Nanobody edits against a DUF3783 domain protein

The target is a DUF3783 domain-containing protein from Bacillota, and the binder is a nanobody. Residues are numbered sequentially along each chain as shown, not by an antibody scheme.

Target sequence: MKLIYFDAGNPQKKKELEQLAKSAGYDFVPVTAMQTGQKIGYLAGVSGYRETPLPVLSLPPRIGEDMLLFAQTTADMIDPALELLKKNRISIGLKAIVTPYNVGWTLFELYQELVKERGKIK

Starting nanobody, the first parent sequence: EVQLVESGGGLVQPGGSLRLSCAASGFTFSLRNMAWFRQAPGKEREFVAESKVDGSTNYGASVVGRFTMSRDDSKNTVYLQMNSLRAEDTAVYYCAARYEEILGYPYQYWGQGTLVTVSS

Predicted complex (target, then binder):
């Protein structure tokens, strides 16, 4: 079970999430700005997904806010983690589950879709 | 194990009423938006109503003013009161659940459905 966190530059929130992951039984997987072009399956350690090489002199696409992904997990493990986020007052606007549908997407592609969806759900 | 079990379907005359129930188990009910959908033979699944965790309720245009959705968090149950029923309301009615705050994932859980037939 993995809790994948894209860090948008808040070291205190990252530390709090790492502690939450340990207490909730998740492996904590931090993701940096240099990895936004990687497939979600690679970031989650799913068999058959390899790191995508970056071309020389290329920059990966920018993601403008932090993201939290639940991977290889169930409702029994997601629900307590969400309650712990609320209890500890940790706010993350983009949360998703890694699924067979999105596992082949890049983190940036997921980001774009979540931003669109957030605008429609309200 | 997550389960959504609908009940209360049946045969009813036009202008009549039915109350559907959906009992939920296997997840934290207070973290979920609950919804009703319906599917008539040969048609796409249609949104009917959603009860959000913030207490608000939304209705599909075809049922607004005739159907009322409610939820009872103490019983992990949602209800659909269907009044002024019409022949076009004939469908299998499905209960569904999704996280309020998790995106990129539509309704994660679906019931087996309950048949409502409106016929004279």
């Amino acid at each position: 079970m993995k809790l994948i966190y894209f860090d948008a530059g808040n070291p205190q929130k990252k530390k709090e999430l790492e502690q939450l992951a340990k207490s909730a039984g998740y492996d904590f997987v931090p993701v940096t700005a240099m990895q936004t072009g990687q497939k979600i399956g690679y970031l989650a350690g799913v068999s058959g997904y390899r790191e995508t090489p970056l071309p020389v002199l290329s920059l990966p696409p920018r993601i403008g806010e932090d993201m939290l992904l639940f991977a290889q997990t169930t409702a029994d493990m997601i629900d307590p983690a969400l309650e712990l986020l609320k209890k500890n007052r940790i706010s993350i606007g983009l949360k998703a589950i890694v699924t067979p549908y999105n596992v082949g997407w890049t983190l940036f592609e997921l980001y774009q879709e979540l931003v669109k969806e957030r605008g429609k759900i309200k | 194990e997550v389960q959504l079990v609908e009940s209360g379907g049946g045969l009813v005359q036009p202008g009549g009423s039915l109350r559907l129930s959906c009992a939920a188990s296997g997840f934290t009910f207070s973290l979920r938006n609950m919804a009703w959908f319906r599917q008539a033979p040969g048609k796409e699944r249609e949104f009917v109503a959603e009860s959000k965790v913030d207490g608000s309720t939304n209705y599909g245009a075809s049922v607004v003013g005739r159907f009322t959705m409610s939820r009872d968090d103490s019983k992990n149950t949602v209800y659909l009161q269907m009044n002024s029923l019409r022949a076009e309301d004939t469908a299998v009615y499905y209960c569904a659940a999704r996280y309020e705050e998790i995106l990129g994932y539509p309704y994660q859980y679906w019931g087996q459905g309950t048949l409502v037939t409106v016929s004279s």

Every structure and every verdict on binding here is computed by structure prediction; none of it has been measured.

1. What happens when the CDR3 edits Arg98→His and Ile102→Gln go in together? The variant far underperforms the parent sequence in silico, so the parent stays. In the parent, the binder's Ile102 packs against Phe70, Lys95, Ala96 and Ile97 on the target's strands, while Arg98 has no lasting contact. With both edits, the model no longer settles on a trustworthy placement for either residue. A likely reason is that polar Gln suits this largely greasy patch poorly, but the pair cannot show how much each edit contributes.

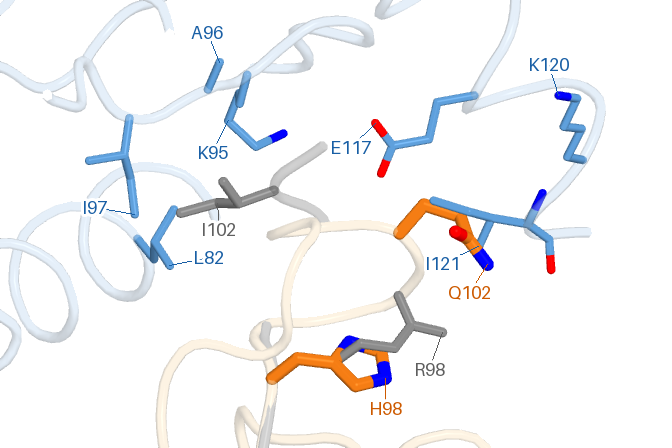
Close-up of Arg98→His and Ile102→Gln laid onto the earlier design's pose, with the old side chains in gray, the new ones in orange and target residues, including Lys95, Ala96, Ile97 and Glu117, in blue. Throughout, dashed lines are the polar contacts of just the one model drawn; the discussion ignores those that don't recur across predictions.

2. Does a polar side chain matter at CDR2 position 53, with Val53→Thr? It performs on par with the parent sequence in silico, and the parent is kept. Val53 makes no lasting contact with the target, and neither does Thr53. The two side chains are similar in size, and with nothing from the target nearby, the change in polarity probably has little to act on.

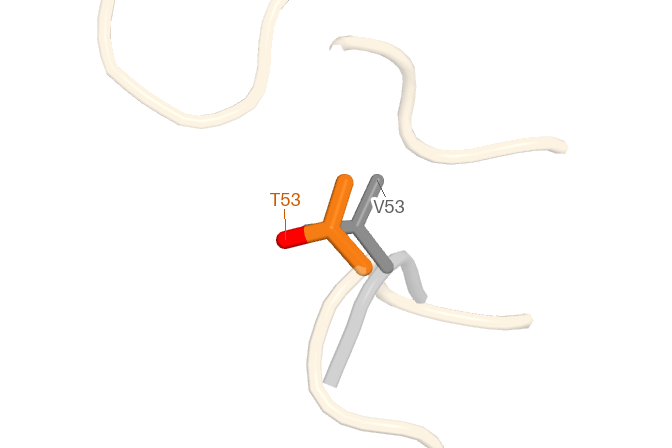
Close-up of Val53→Thr, where no target residue is close enough to be drawn.

3. If Arg98 in CDR3 touches nothing steadily, can it be trimmed, as in Arg98→Ser? This variant underperforms the parent sequence in silico, and the parent carries on. The old contacts do not explain the drop, since Arg98 has no stable partner on the target. What changes is that the modelled interface becomes uncertain once Ser98 is in place. The edit removes a positive charge and much of the side chain's length, and either loss may matter indirectly.

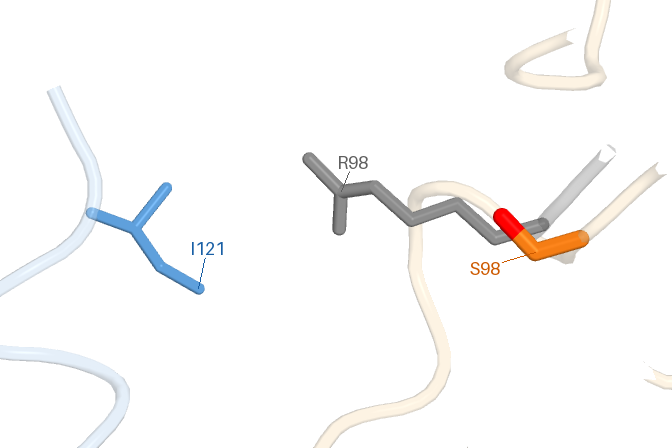
Close-up of Arg98→Ser, with the target's Ile121 drawn.

4. Is the hydroxyl of Tyr109, late in CDR3, doing any work, as Tyr109→Phe would test? The variant matches the parent sequence in silico, with no meaningful shift either way, and the parent remains. Tyr109 sits at the margin, just grazing the target's helix residue Ala75, and Phe109 does the same. The edit keeps the aromatic ring and removes only the hydroxyl, which appears to have no important role here.

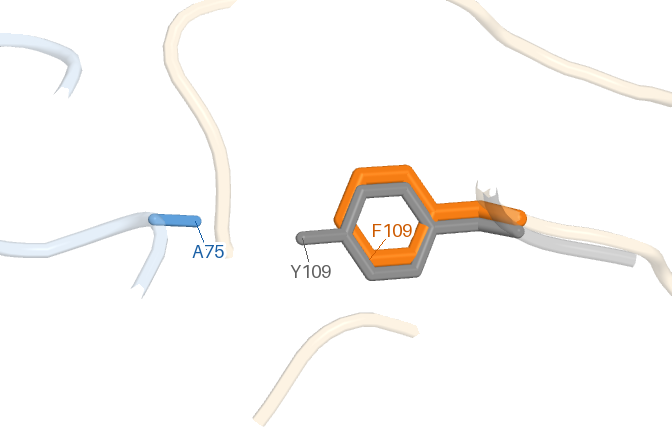
Close-up of Tyr109→Phe beside the target's Ala75.

5. How does the interface take two hydrophobic-site edits at once, Leu31→Tyr in CDR1 and Leu103→Ile in CDR3? Together they underperform the parent sequence in silico, so neither is carried forward. In the parent, Leu31 packs against the target's Asp79, while Leu103 packs on Leu114 and Glu117 and shares a backbone-to-backbone hydrogen bond with Lys95. In the variant, neither new residue has a dependable predicted position. Tyr31 is bulkier and Ile103 has a different shape, so a poorer fit is plausible, but the blame cannot be divided.

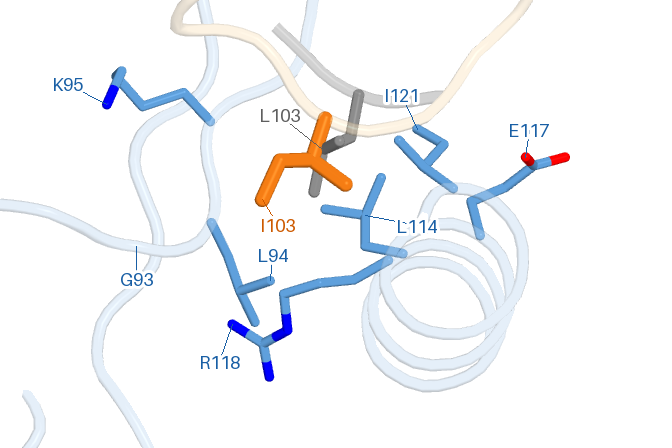
Close-up of Leu103→Ile, with target residues including Leu94, Lys95, Leu114 and Glu117 drawn.

6. Can a larger aromatic fill the Ile102 site, when Ile102→Trp is paired with Phe27→Asn in CDR1? The pair falls far short of the parent sequence in silico, and the parent is retained. Phe27 only skims the target's Asp79, whereas Ile102 is in the thick of the contact with Phe70, Lys95, Ala96 and Ile97. Neither replacement is placed with confidence. Trp is much larger than Ile and may not fit where Ile102 sits, although the loss of Phe27 could also contribute.

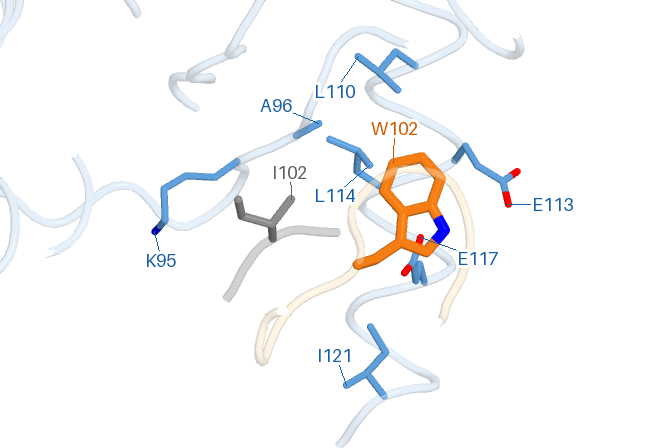
Close-up of Ile102→Trp laid onto the earlier design's pose, with target residues including Lys95, Ala96, Leu110 and Leu114 drawn.

7. What does a negative charge do at CDR3 position 103, with Leu103→Glu? It underperforms the parent sequence in silico and is not kept. The binder's Leu103 lies against Leu114 and Glu117 on a target helix, and its backbone pairs with that of Lys95. The predicted arrangement loses its certainty with Glu103. This edit stands alone, so the drop belongs to it: the new charge probably sits badly beside a hydrophobic Leu114 and a like-charged Glu117.

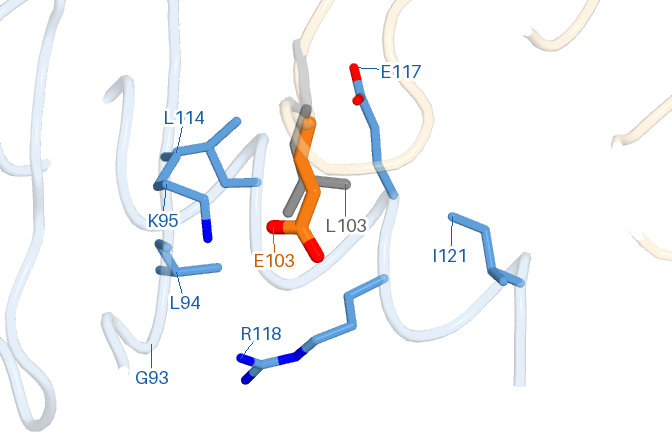
Close-up of Leu103→Glu, with target residues including Lys95, Leu114, Glu117 and Arg118 drawn.

8. Suppose the charge in CDR1 is reversed with Arg32→Asp while CDR3 takes Tyr105→Asn: does the binder hold on? The variant underperforms the parent sequence in silico, leaving the parent in place. Arg32 forms a salt bridge with the target's Asp79, and Tyr105 packs on the target's Thr99. Neither Asp32 nor Asn105 finds a reliable position in the model. Asp32 would face Asp79 with a matching negative charge, a likely source of trouble, but the share due to Asn105 is unknown.

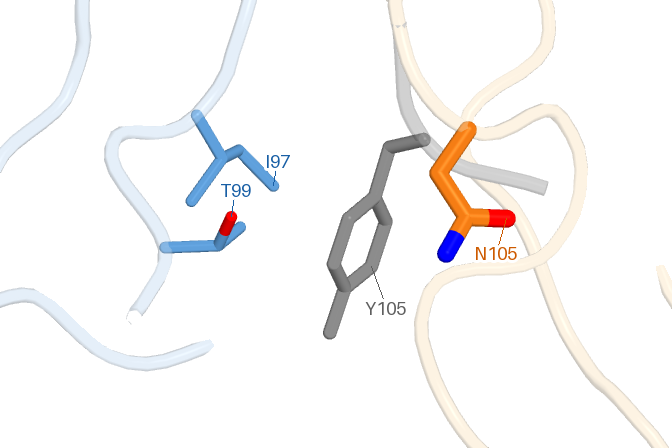
Close-up of Tyr105→Asn, with the target's Ile97 and Thr99 drawn.

9. How much rests on the aromatic ring and hydroxyl of Tyr99 in CDR3, as Tyr99→Val asks? A great deal, it seems: the variant far underperforms the parent sequence in silico, and the parent stays. Tyr99 packs on the target's Ile78, Leu82 and Ile97 and also hydrogen-bonds to Asp79. Val99 has no confidently predicted contacts. Val is still hydrophobic, but it is smaller and cannot hydrogen-bond through its side chain, which plausibly accounts for the large loss.

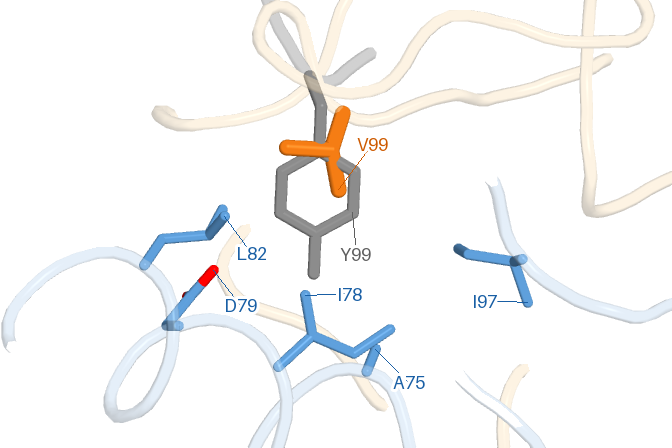
Close-up of Tyr99→Val, with the target's Ala75, Ile78, Asp79, Leu82 and Ile97 drawn.

10. What if CDR3 takes Glu101→Pro and Tyr105→His together? The result underperforms the parent sequence in silico, and the parent goes forward unchanged. Glu101 makes a salt bridge with the target's Lys95 and packs on Leu82 as well, while Tyr105 rests on Thr99. The model gives no dependable pose for Pro101 or His105. Pro carries no charge to pair with Lys95, a probable cost, yet the effect of His105 cannot be separated from it.

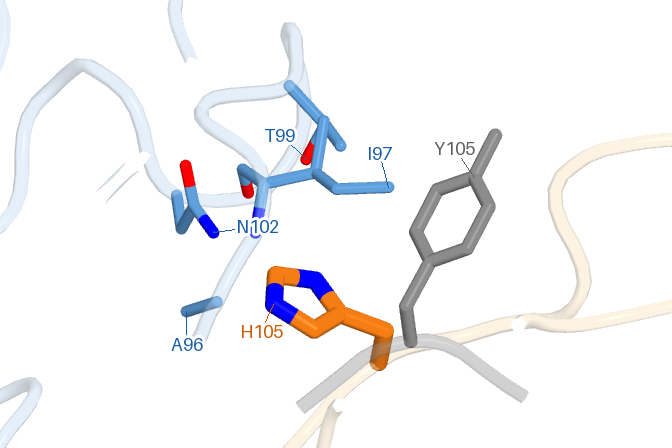
Close-up of Tyr105→His, with the target's Ala96, Ile97, Thr99 and Asn102 drawn.

11. What does the small, polar side chain of Tyr105→Ser do on its own? It outperforms the parent sequence in silico by a large margin and becomes the new parent. The contacts do not make this obvious. Ser105 gives up the packing on Thr99, Glu101 loses its packing on Leu82 and Lys95, and Gly104 loses a backbone hydrogen bond to Glu117. The one listed gain is that the binder's Tyr99 now packs on Asp79. Relief from a bulky ring at the edge is possible, but the contact changes do not establish it.

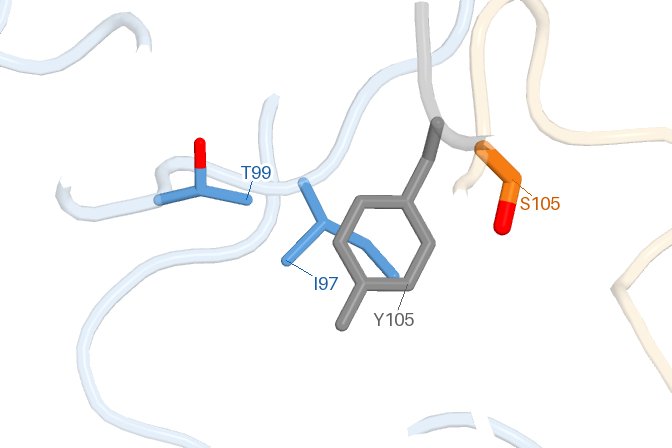
Close-up of Tyr105→Ser, with the target's Ile97 and Thr99 drawn.

12. With Ser105 now in the parent, can CDR1 take Leu31→Glu and Arg32→Asn? This pair far underperforms the parent sequence in silico and is dropped. Leu31 had packed on Asp79 and Leu82; Glu31 makes a salt bridge with the target's Lys86 but also lies near the like-charged Glu83. Asn32 loses the salt bridge with Asp79 and gains no lasting contact. Elsewhere, Arg98 picks up a salt bridge with Glu117 and Glu101 packs on Leu82 and Lys95, while Thr28 and Tyr99 each lose some packing. Losing a positive charge opposite Asp79 probably hurts, though the two edits are not separated.

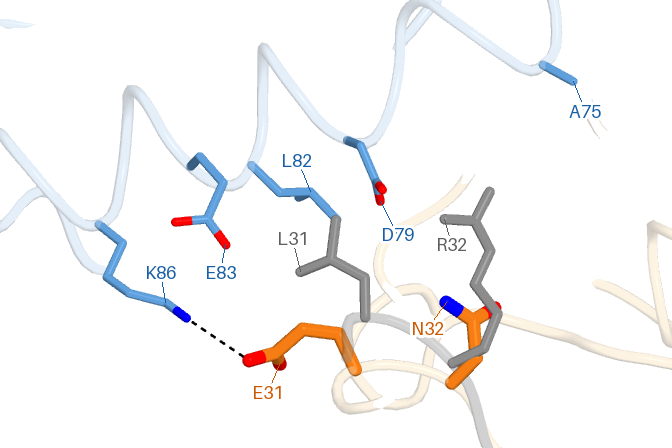
Close-up of Leu31→Glu and Arg32→Asn, with the target's Ala75, Asp79, Leu82, Glu83 and Lys86 drawn.

13. Would an aromatic residue serve CDR1 better, with Thr28→Tyr made alongside Thr57→Ala in CDR2? The variant outperforms the parent sequence in silico and takes over as parent. Tyr28 keeps the backbone hydrogen bond to the target's Asp79, and its packing spreads from Asp79 alone to Asp79, Pro80 and Glu83. Position 57 has no steady contact before or after. Leu31 also packs on Glu83, and Glu101 gains a salt bridge with Lys95. The larger aromatic surface of Tyr28 is the likelier contributor, but no variant tests it without Ala57.

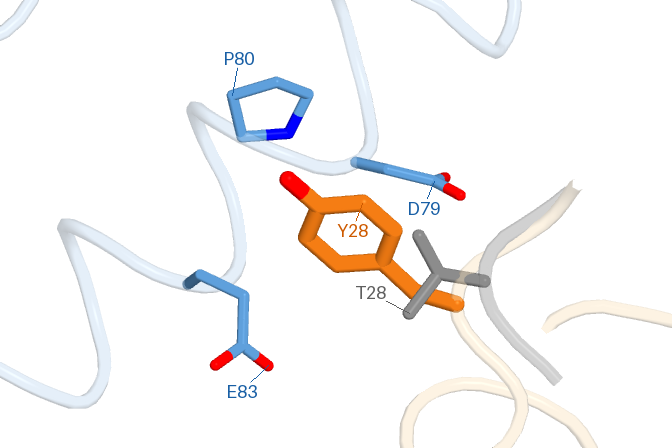
Close-up of Thr28→Tyr, with the target's Asp79, Pro80 and Glu83 drawn.

14. Does swapping one positive side chain for another in CDR2, Lys52→Arg, change anything? The variant is level with the parent sequence in silico, so the parent keeps its place. Lys52 has no steady contact in this parent, and Arg52 comes only marginally near the target's Ile121. Charge is preserved and little new contact is made, which fits the flat result.

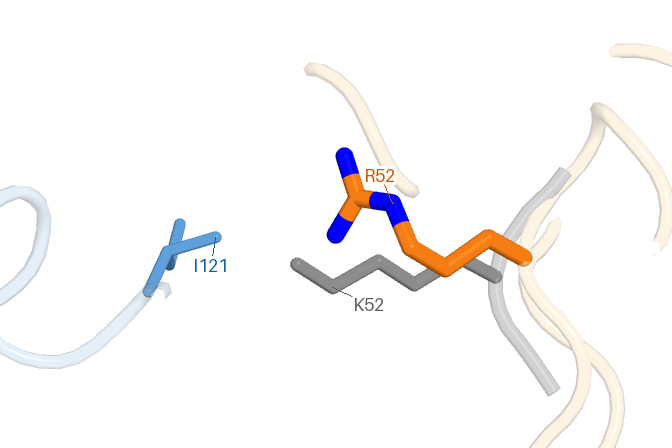
Close-up of Lys52→Arg, with the target's Ile121 drawn.

15. What can a side chain add where there is none, as in the CDR3 edit Gly104→Leu? It outperforms the parent sequence in silico and becomes the parent. Gly104 has no lasting contact, whereas Leu104 packs on Glu113, Leu114 and Glu117 along a target helix. Its neighbour Leu103 also gains packing on Leu94 and Glu117, while Leu31 loses its contact with Glu83. The added hydrophobic surface beside Leu114 is a reasonable explanation, and here the edit stands alone.

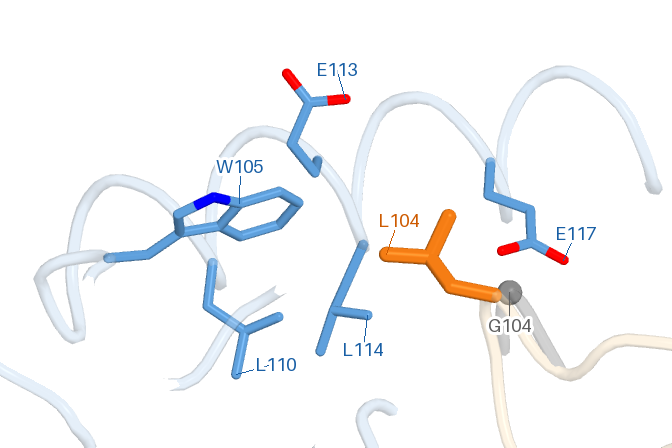
Close-up of Gly104→Leu, with the target's Trp105, Leu110, Glu113, Leu114 and Glu117 drawn.

16. Is Leu special at that site, or will Leu104→Met do? The variant performs about as well as the parent sequence in silico, and the parent is kept. Met104 holds the contacts with Glu113, Leu114 and Glu117 and adds the target's Trp105, while Leu31 again packs on Glu83. These extra contacts bring no clear predicted benefit. Both side chains are hydrophobic and similar in size, which may be what the site needs.

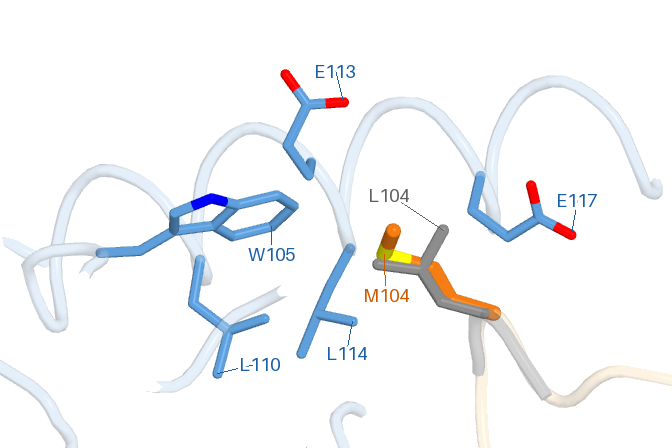
Close-up of Leu104→Met, with the target's Trp105, Leu110, Glu113, Leu114 and Glu117 drawn.

17. Can uncharged polar residues stand in at two CDR3 contact sites, with Tyr99→Gln and Glu101→Asn? The variant far underperforms the parent sequence in silico and is set aside. Tyr99 packs on Ile78, Asp79, Leu82 and Ile97 and hydrogen-bonds to Asp79; Glu101 makes a salt bridge with Lys95. The model cannot place Gln99 or Asn101 convincingly. The pair removes both an aromatic ring and a negative charge, a probable double cost that cannot be apportioned.

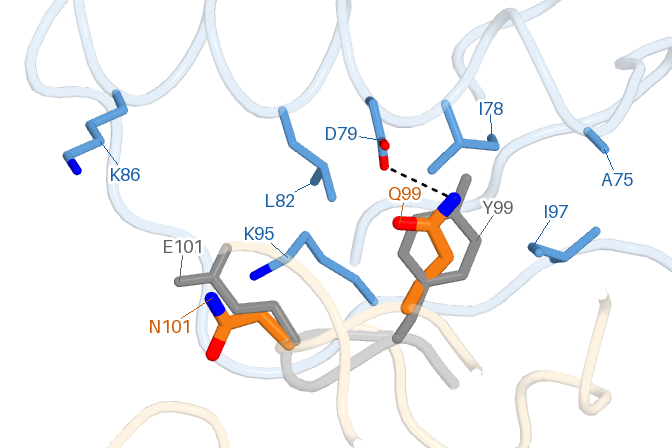
Close-up of Tyr99→Gln and Glu101→Asn, with target residues including Ile78, Asp79, Leu82, Lys95 and Ile97 drawn.

18. How does the improved parent respond to Leu31→Thr in CDR1 with Leu103→Ile in CDR3? The variant far underperforms the parent sequence in silico, so the parent stands. Ile103 retains every contact listed for Leu103: Leu94, Leu114, Glu117 and the backbone pairing with Lys95. Thr31, however, loses the packing on Asp79 and Leu82, and Tyr28 loses its hydrogen bond to Asp79 and its packing on Asp79 and Pro80. New contacts from Glu101 to Leu82 and from Pro106 to Thr99 do not compensate. The smaller, more polar Thr31 is the likelier weak point, though the pairing leaves some doubt.

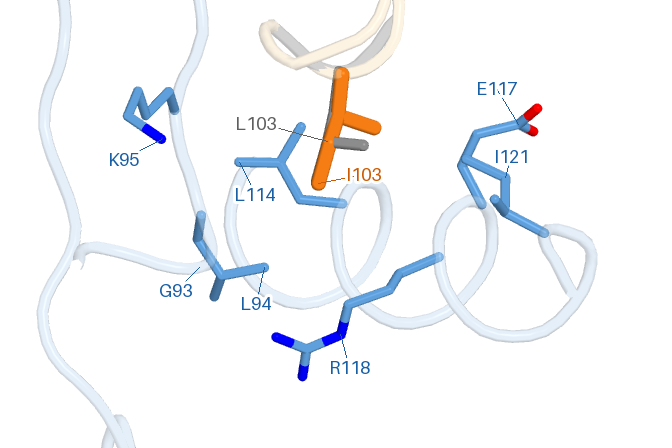
Close-up of Leu103→Ile, with target residues including Leu94, Lys95, Leu114 and Glu117 drawn.

The best design overall is therefore the parent from variant 15, which differs from the starting nanobody by Thr28→Tyr, Thr57→Ala, Gly104→Leu and Tyr105→Ser. It far outperforms the start in silico, and its interface is predicted with confidence.

Best design: EVQLVESGGGLVQPGGSLRLSCAASGFYFSLRNMAWFRQAPGKEREFVAESKVDGSANYGASVVGRFTMSRDDSKNTVYLQMNSLRAEDTAVYYCAARYEEILLSPYQYWGQGTLVTVSS

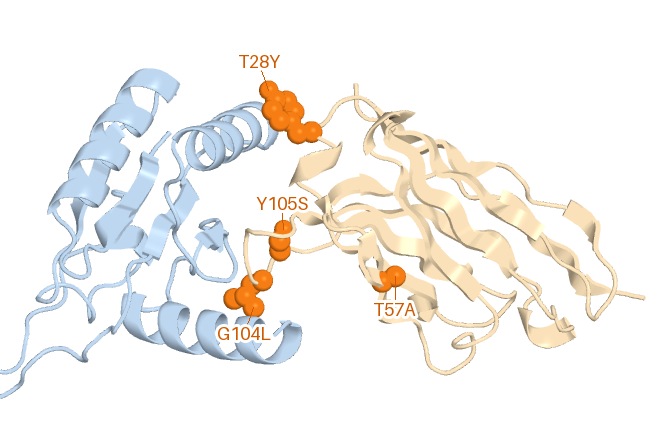
The whole complex of the best design, with the target in pale blue, the binder in pale orange and the side chains that differ from the start as orange spheres.

What does this target want from a binder? The predictions favor a CDR1 that meets the helix around Asp79 with a positive charge at position 32, a Leu at 31 and an aromatic residue at 28. Asp and Asn at 32, and Tyr, Glu and Thr at 31, all appear in losing variants, but always with a second edit, so those lessons are probable rather than settled. The gain with Tyr28 likewise arrives with Ala57.

In CDR3, the predictions favor Tyr99, which combines aromatic packing with a hydrogen bond to Asp79; Val alone costs a great deal. A negative charge at 101 suits Lys95, and Ile at 102 suits the strand patch of Phe70, Ala96 and Ile97, although the evidence at both positions comes from paired edits. Position 103 should stay hydrophobic: Glu alone is worse, while Ile is tested only in company. At 104, Leu improves on Gly, and Met does equally well. Ser at 105 brings a large predicted gain that the contacts do not explain, and Arg98 is worth keeping even though its role is unclear.

Positions 52, 53 and 109 tolerate the conservative edits tried. The things to avoid are negative charge near Asp79, Glu83 or Glu117, polar replacements in the hydrophobic patches, and the assumption that a residue without a visible contact is free to change.